Side-chain changes in a minibinder against 5'-methylthioadenosine nucleosidase

A helical tryptophan, with its broad aromatic face, is the most distinctive residue of the site studied here on 5'-methylthioadenosine nucleosidase from Pseudomonadota. The binder was a helical minibinder of 89 residues. All structures and binding effects described here came from computation, and none was measured.

Target sequence: MTKFRQADTLIVVALEAELSNDLLPDWRIVYSGVGKVNATMTLCDAIIKFKPRTVVNYGTAGSLREELAGLYEITQLFQRDMDARALDFQLGQTPFEQGIALDLGRAGLSCGTGDQFVTNPPNLKTDLVDMEAYALAKVCKHKKLDFYCYKFVSDNADGKAKIDWNERMAEGAKLFCNQLLSSTH

Starting binder sequence: SGEEKAKFIKEQMQKLQKLYEEGKIDQDLYQFLLLVIIRGGLSMTKSGYRSLLDGAEDLKEASADIDDEELDDLYEDLIDYFKEQAENN

Here is the predicted structure of the unmutated complex.
């Protein structure tokens, strides 16, 4: 049995360059654009249109750890650009909400989502950084939908044979497709 | 510095947007360059910047048929920046 059912799964990607619709022509893919606002608006509209039970985010991410390369599931999501500490909230805490993380309850890595670029080492430490995932996870929590997030880290850490950028992006998309189509167990 | 990185990324985004709005690059090249610039704004590691350097060089080679000074300037700026960052981290 495959982990994700095509009939009730919605795939959300920021940019078509990250995952071409042609790779999964029978799947529902929406392209949100960059950032939390675009991700939220696109997902909310798509939920009304497609009424999914499961939302799967795929995209590329920045790594805060030198050794990471390849496809990773994100299961702990933080809002890295929410900083109300001057009002005695925690870094990453939306004021008057409890906690700083959305925990999906599975083994995986952490990701800090924000609309700001990473210009200095962030004080809120996560494995990866992106610009969409926390927003998507929060919508799904609110709407009581199952949420999964996979991020590809594109690194040339060992300096061996050079692989062009298109092949590297295609590798990430292929790894995601394999994960999407994989059997449970 | 972080302020210098933010200014650099903003400038490259503006150059890219202008090239696209003026019809000098198609949507496919626009999206690949946008991804490179955004990932540049998210990168903090040597291998991340080295991967982006490779990406910018590959895109430059793939688009060599486009004869545009502003596109050439965009590639030069991206390549120089990523190379410096990969060497300094």
């Amino acid at each position: 049995m495959t982990k994700f059912r095509q009939a009730d799964t919605l795939i959300v990607v920021a940019l078509e360059a990250e995952l071409s619709n042609d790779l999964l022509p029978d799947w529902r893919i929406v392209y949100s654009g960059v950032g939390k606002v675009n991700a939220t608006m696109t997902l909310c509209d798509a939920i009304i249109k497609f009424k999914p039970r499961t939302v799967v985010n795929y995209g590329t991410a920045g790594s805060l750890r030198e050794e990471l390369a390849g496809l990773y599931e994100i299961t702990q999501l933080f809002q890295r650009d929410m900083d109300a500490r001057a009002l005695d909230f925690q870094l990453g805490q939306t004021p008057f909400e409890q906690g700083i993380a959305l925990d999906l309850g599975r083994a995986g890595l952490s990701c800090g989502t924000g609309d700001q670029f990473v210009t200095n080492p962030p004080n809120l430490k996560t494995d990866l950084v992106d610009m969409e995932a926390y927003a998507l996870a929060k919508v799904c929590k609110h709407k009581k939908l199952d949420f999964y997030c996979y991020k590809f880290v594109s690194d040339n850490a060992d300096g061996k044979a050079k692989i062009d950028w298109n092949e590297r992006m295609a590798e990430g998309a292929k790894l995601f497709c394999n994960q999407l189509l994989s059997s449970t167990h | 510095s972080g302020e210098e990185k933010a200014k650099f990324i903003k400038e490259q985004m503006q150059k890219l947007q202008k090239l696209y709005e003026e019809g000098k690059i198609d949507q496919d090249l626009y999206q690949f360059l946008l991804l490179v610039i955004i990932r540049g704004g998210l990168s903090m590691t040597k291998s991340g910047y080295r991967s982006l350097l490779d990406g910018a060089e590959d895109l430059k080679e793939a688009s060599a048929d486009i004869d545009d000074e502003e596109l050439d300037d965009l590639y030069e700026d991206l390549i120089d920046y990523f190379k410096e960052q990969a060497e300094n981290n």

The binder's second helix ran past the target's Leu15, Trp165 and Phe117, and its third lay along the stretch from Ser154 to Trp165. Each mutant was compared with its parent, the best design up to that point. Throughout, the changed residues belong to the binder and the partners they touch belong to the target.

The first mutant combined G2E and Q31R. Gly2 had only grazed Thr119 and Asn120, while Gln31, in the second helix, hydrogen-bonded to the backbone of Glu16 and Ala17. For this pair, the model expected binding to fall. Glu2 rested against Gln116 and Thr119, and Arg31 formed a salt bridge with Glu16. The charge pair may have been poor compensation for the backbone bonds, although neither change was tested alone.

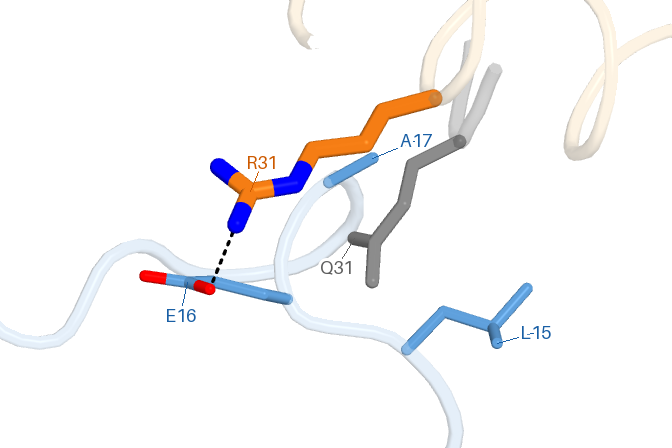
Q31R beside the target's Leu15, Glu16 and Ala17, with the old side chain gray, the new one orange and target residues blue. Here and below, any dashes link polar atoms that lie close in one sampled model; the text follows the consensus of the predictions, so the two can differ.

A6G, Q31I and G41N were next built into the same parent. Ala6 lay just within reach of Thr119, Gln31 held its backbone bonds, and Gly41 made a main-chain hydrogen bond with Val118. This variant was predicted to be much the weaker binder, and it could not be placed reliably on the target. Isoleucine has no side-chain hydrogen bonds to offer, and an asparagine may crowd the close approach that glycine allows.

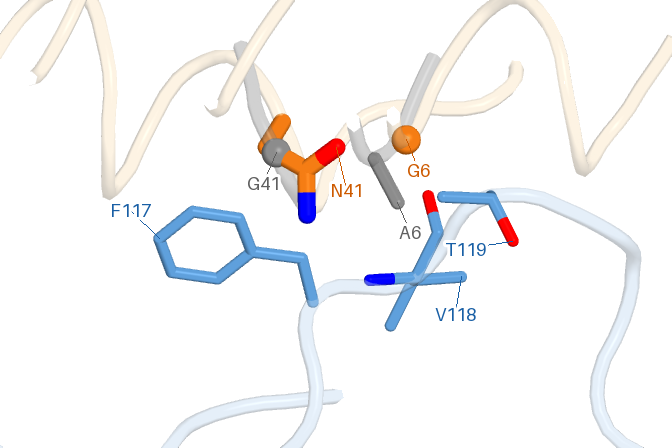
G41N and A6G with the target's Phe117, Val118 and Thr119.

Q31M and I38T altered the same glutamine and an isoleucine, further along the helix, that lay against the target's Val34. The prediction classed this mutant as affinity-reducing. Its bound arrangement was uncertain, but methionine cannot reproduce the amide's bonding, and threonine offers less nonpolar surface than isoleucine.

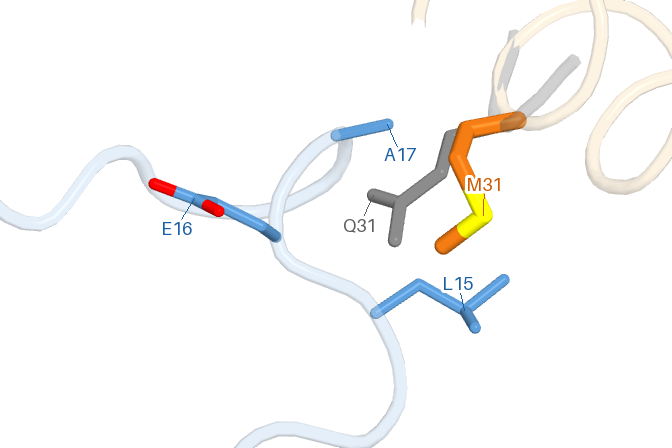
Q31M with the target's Leu15, Glu16 and Ala17.

L35Q and G41L replaced a leucine nestled among Leu15, Glu18 and Trp165, and the glycine bonded to Val118. Owing to these changes, the modelled complex weakened greatly, and no dependable structure emerged. A polar amide in a largely hydrophobic contact, or added bulk where two backbones met, could each have been responsible.

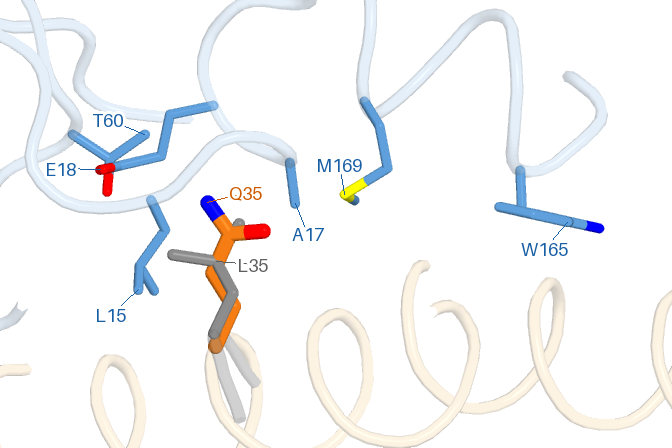
L35Q among the target's Leu15, Ala17, Glu18, Thr60, Trp165 and Met169.

The following mutant carried F32K, D54N and N89Q. Phe32 had leaned on Ala17, Asp54 in the third helix had bonded to Asn156 and touched Lys162, and the terminal Asn89 had no lasting partner. Together the changes improved predicted binding, and the mutant became the parent. Lys32 only skimmed Ala17, Trp165 and Asn166, Asn54 only skimmed Asn156, and Gln89 remained free. The binder's Lys5 and Thr45 gained packing against Thr119 and Leu64, respectively, but the contacts did not clearly explain the gain.

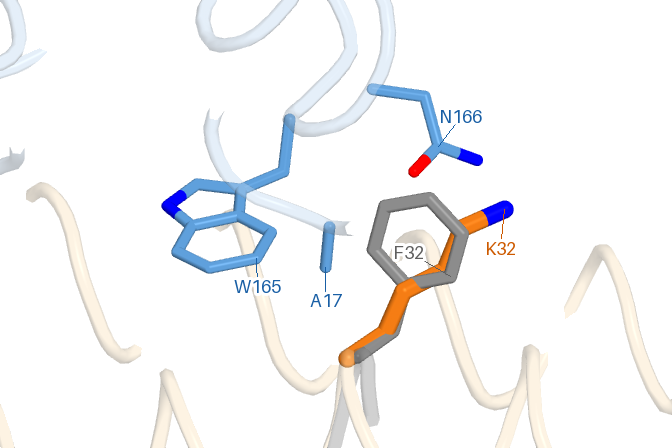
F32K with the target's Ala17, Trp165 and Asn166.

M44W was made alone, in the loop after the second helix, where methionine fitted among Leu64, Val118, Asn120 and Pro121. Here the model expected binding to fall sharply, and it found no convincing placement. The recess probably suited a slender, flexible chain and could not admit a rigid indole.

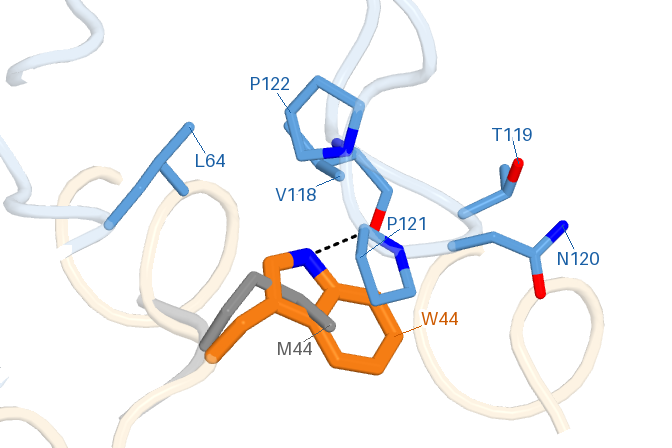
M44W among the target's Leu64, Val118, Thr119, Asn120, Pro121 and Pro122.

K32A and I38F were introduced where lysine had its glancing contacts and isoleucine met the target's Val34. Toward the target, this variant was computed to be far weaker than its parent. Ala32 stayed peripheral, while Phe38 touched Val34, Phe117 and Met131. However, the binder's Gln31 lost its backbone bonds and its Leu34 left Leu15, suggesting that the ring had nudged the helix out of position.

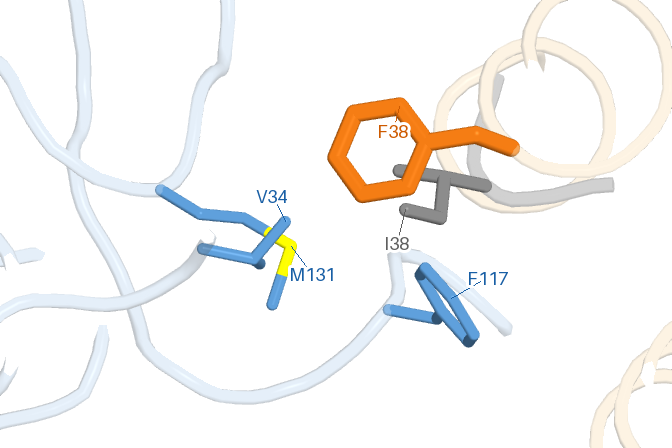
I38F with the target's Val34, Phe117 and Met131.

Another mutant joined A6Q, Q31F and L35E. Ala6 had been near Thr119, Gln31 bonded to Glu16 and Ala17, and Leu35 packed against Glu18 and Trp165. Its predicted classification was affinity-reducing. Gln6 reached Phe117, and Phe31 met Leu15 without the former bonds. Glu35 bonded to Thr60 but left Trp165 and sat close to Glu18, where repulsion between the carboxylates was a plausible cost.

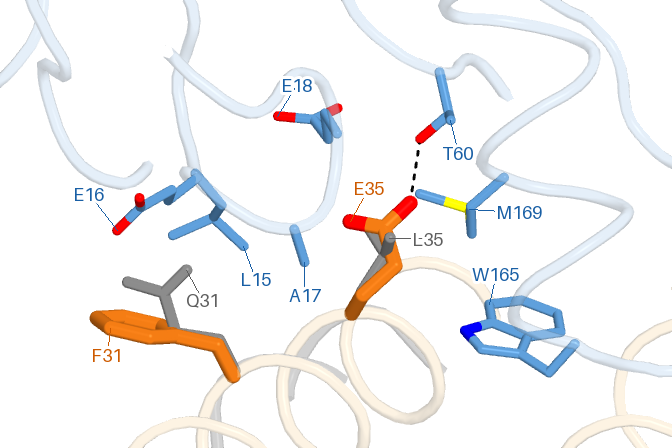
L35E and Q31F with the target's Leu15, Glu16, Ala17, Glu18, Thr60, Trp165 and Met169.

S43A and R50I concerned a loop serine that brushed Val118 and a third-helix arginine that brushed Asn156. With these changes the predicted complex strengthened, and both were carried forward. The new side chains kept the same light contacts, while the binder's Leu52 came to rest on Trp165. The third helix may have settled more favorably, though neither change could be credited separately.

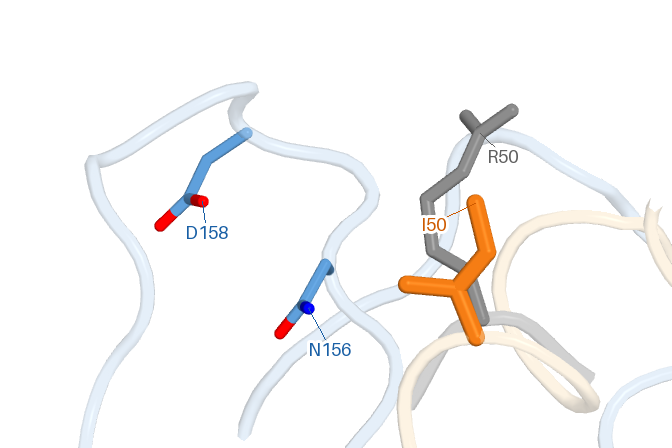
R50I with the target's Asn156 and Asp158.

G2Y was then paired with I38F. Gly2 lay at the fringe by Thr119 and Asn120, and Ile38 now touched both Val34 and Phe117. The pair severely weakened predicted binding and left the binder's position unresolved. This second heavy loss with Phe38 suggested a space too tight for a ring, although each instance had a companion change.

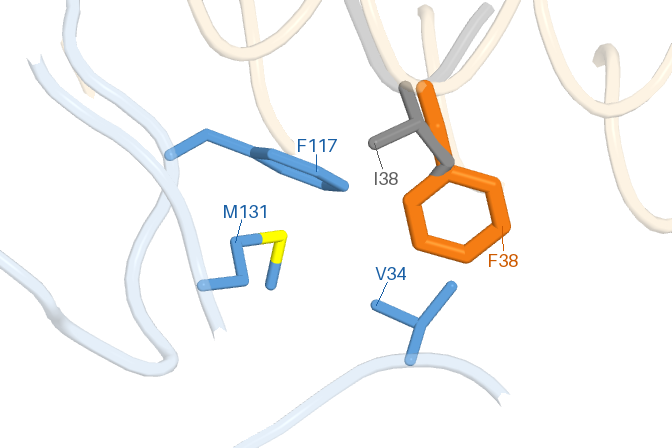
I38F in this parent, with the target's Val34, Phe117 and Met131.

K5Y, L35P and E57L involved all three interface helices. Lys5 had bonded to the Val118 backbone and touched Thr119, Leu35 had packed against Leu15 and Glu18, and Glu57 had formed a salt bridge with Lys162. For this mutant, binding was expected to drop steeply, and no trustworthy complex was obtained. Proline probably disrupted the second helix, while the other changes removed charged groups that had held the target.

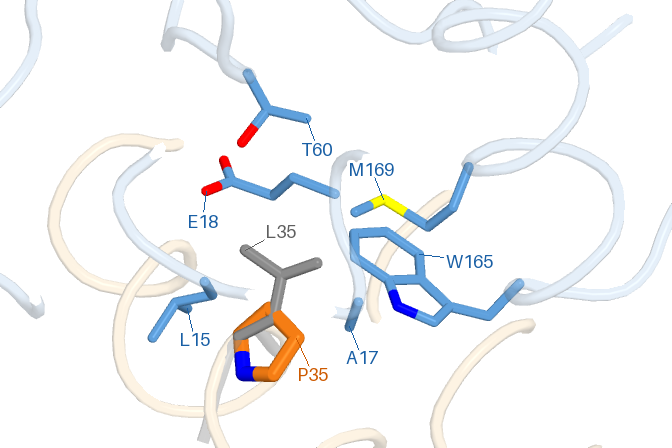
L35P among the target's Leu15, Ala17, Glu18, Thr60, Trp165 and Met169.

The K10Q variant altered a first-helix lysine that had no steady contact with the target. It was predicted to be the stronger binder and became the parent. Gln10 made no steady contact either, and the binder's Leu52 even lost its packing on Trp165, so the interface offered no explanation.

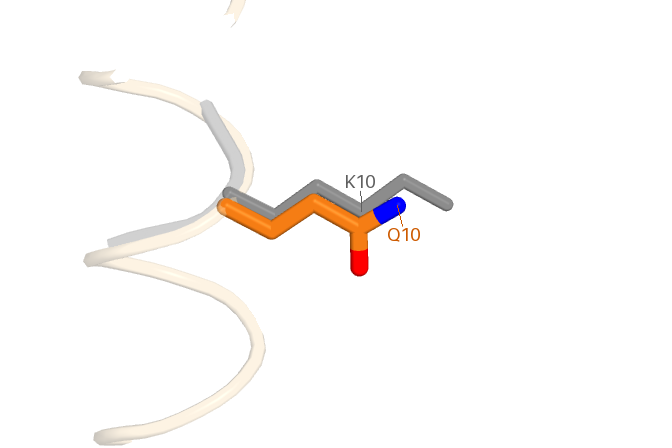
K10Q, with no target residue near enough to be drawn.

L35F enlarged only the leucine among Leu15, Glu18 and Trp165. The computation classed it as strongly affinity-reducing. The ring touched Glu18, Thr60, Trp165 and Met169 but gave up Leu15, and the binder's Gln31 lost its bond to Ala17. Since the glutamine, glutamate and proline mutants had also fared poorly, this position appeared to require the shape of leucine as well as its hydrophobicity.

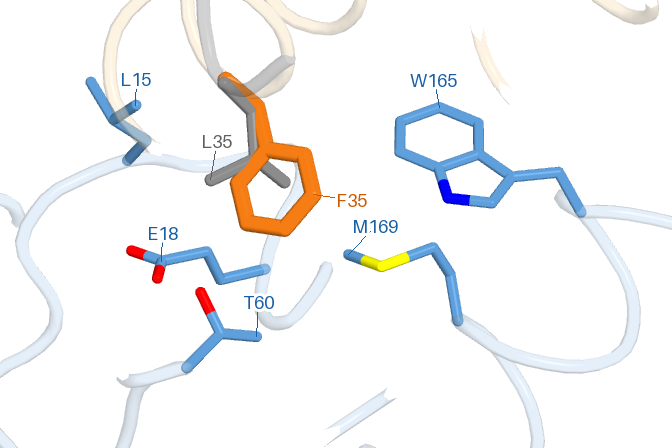
L35F among the target's Leu15, Glu18, Thr60, Trp165 and Met169.

L34I, R39L and A43N were made together. The binder's Leu34 had lain on Leu15, and Ala43 just reached Val118. Arg39 had packed against Thr60 and Ala61, bonded to Ser154 and the Ala61 backbone, and formed a salt bridge with Asp155. The modelled complex stayed about as strong as before, and the parent was retained. Ile34 kept Leu15, Asn43 grazed Gly62 and Ser63, and Leu39 preserved the packing without the polar bonds. The aliphatic part of the arginine may therefore have supplied much of its value, unless the other changes masked a loss.

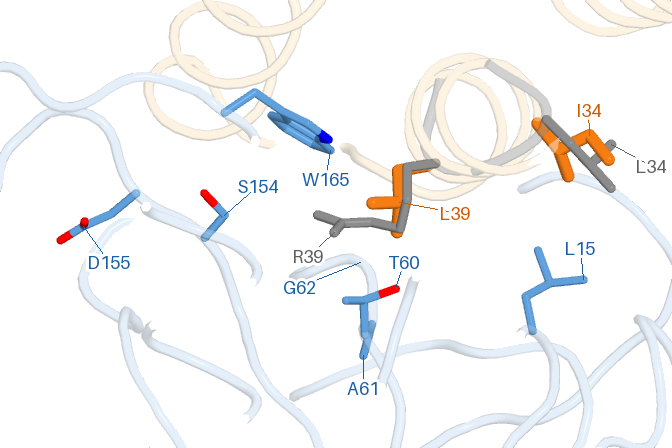
R39L and L34I with the target's Leu15, Thr60, Ala61, Gly62, Ser154, Asp155 and Trp165.

A6E and D58S changed the alanine near Thr119 and a third-helix aspartate that bonded to the Trp165 backbone while lying against the like-charged Asp164. The pair improved predicted binding and was kept. Glu6 remained marginal, whereas Ser58 retained the backbone bond without the negative charge. The binder's Lys32 also bonded to Asn166, and its Leu35 reached Met169. Relief of repulsion was the likeliest reason, although D58S was not isolated.

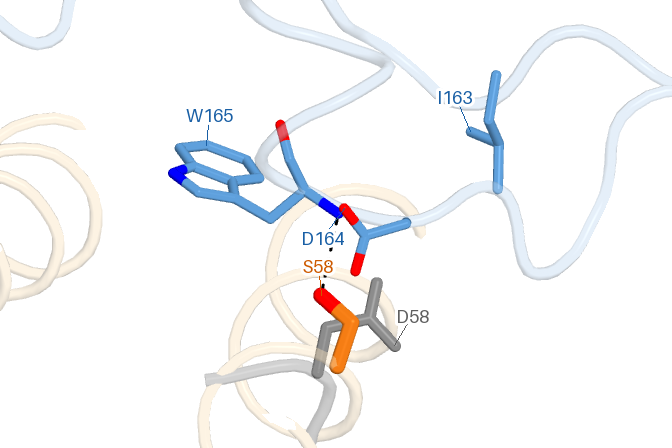
D58S with the target's Ile163, Asp164 and Trp165.

L42I and K46M followed. Leu42, at the end of the second helix, had packed against Val129, Asp130 and Met131, and Lys46 had bonded to Glu66 through its own backbone. For these changes, the model expected binding to decline. Met46 kept that bond, while Ile42 lost Asp130 and added Gly62 and Val118. Branching nearer the backbone may have spoiled the fit, or the loss of positive charge near Glu66 may have mattered.

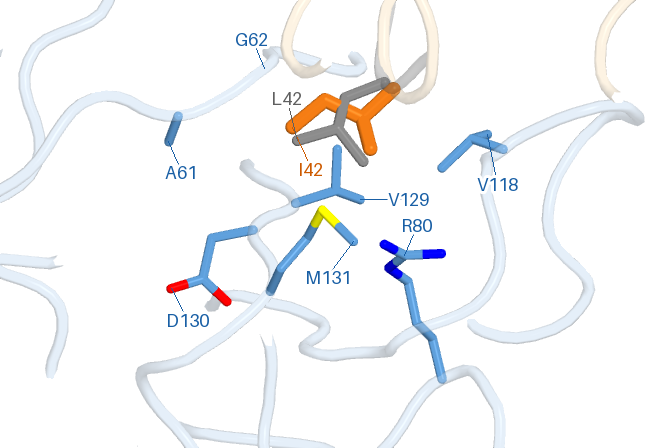
L42I among the target's Ala61, Gly62, Arg80, Val118, Val129, Asp130 and Met131.

R39F, L42N and K46Q revisited those two residues and the arginine that reached Ala61, Ser154 and Asp155. This variant was predicted to bind far more weakly than its parent. Phe39 touched Thr60, Ala61 and Trp165, and Gln46 kept the Glu66 bond. Asn42 bonded to Arg80 and the Val118 backbone but left Met131, and the binder's Leu52 came off Trp165. Because Leu39 had been tolerated without polar bonds, the ring's bulk or the loss of nonpolar packing at position 42 seemed the more likely cause.

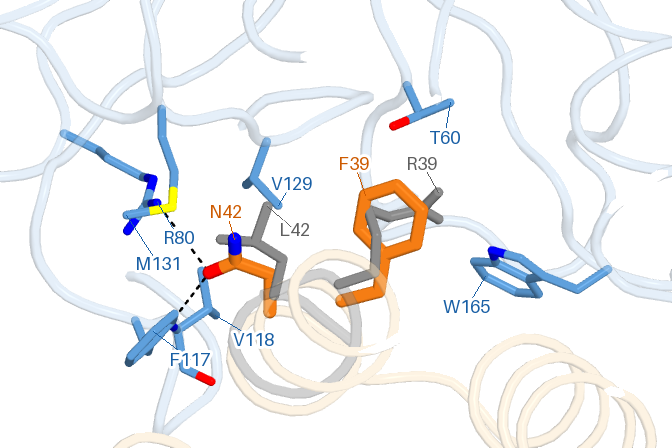
L42N and R39F with the target's Thr60, Arg80, Phe117, Val118, Val129, Met131 and Trp165.

The best design overall was thus the mutant that introduced A6E and D58S, which also inherited K10Q, F32K, S43A, R50I, D54N and N89Q. It was predicted to bind far better than the starting design, with a confidently modelled interface.

Final binder sequence: SGEEKEKFIQEQMQKLQKLYEEGKIDQDLYQKLLLVIIRGGLAMTKSGYISLLNGAESLKEASADIDDEELDDLYEDLIDYFKEQAENQ

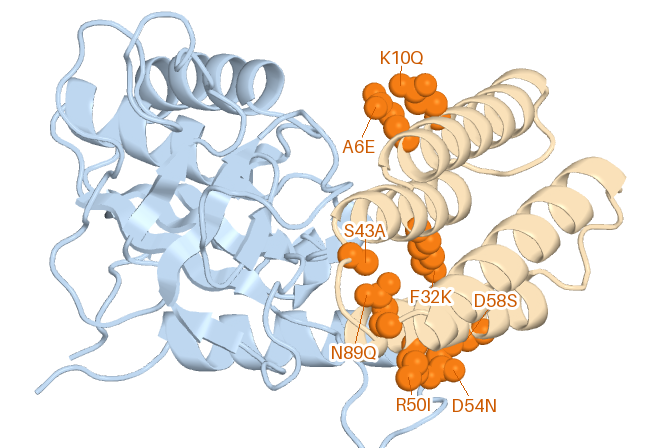
The final complex, with the target pale blue, the binder pale orange and side chains that differ from the start shown as orange spheres.

The predictions favored an interface carried by aliphatic side chains of closely matched size. On the binder, these were Leu35 between the target's Leu15 and Trp165, Ile38 against Phe117 and Met131, Leu42 against Val129 and Met131, and a flexible Met44 beside Leu64 and Pro121. Single changes supported this at positions 35 and 44, and the remaining evidence came from combinations. The predictions also favored keeping the binder's Gln31 and Gly41 for their bonds to the target's backbone, arginine or leucine at position 39, and a small, neutral hydrogen-bonding residue at position 58. They disfavored aromatic rings at positions 35, 38, 39 and 44, polar replacements for the packed leucines, proline within the second helix, and acidic side chains facing the target's Glu18 or Asp164. The predicted gains came from changing peripheral residues while leaving this central packing in place.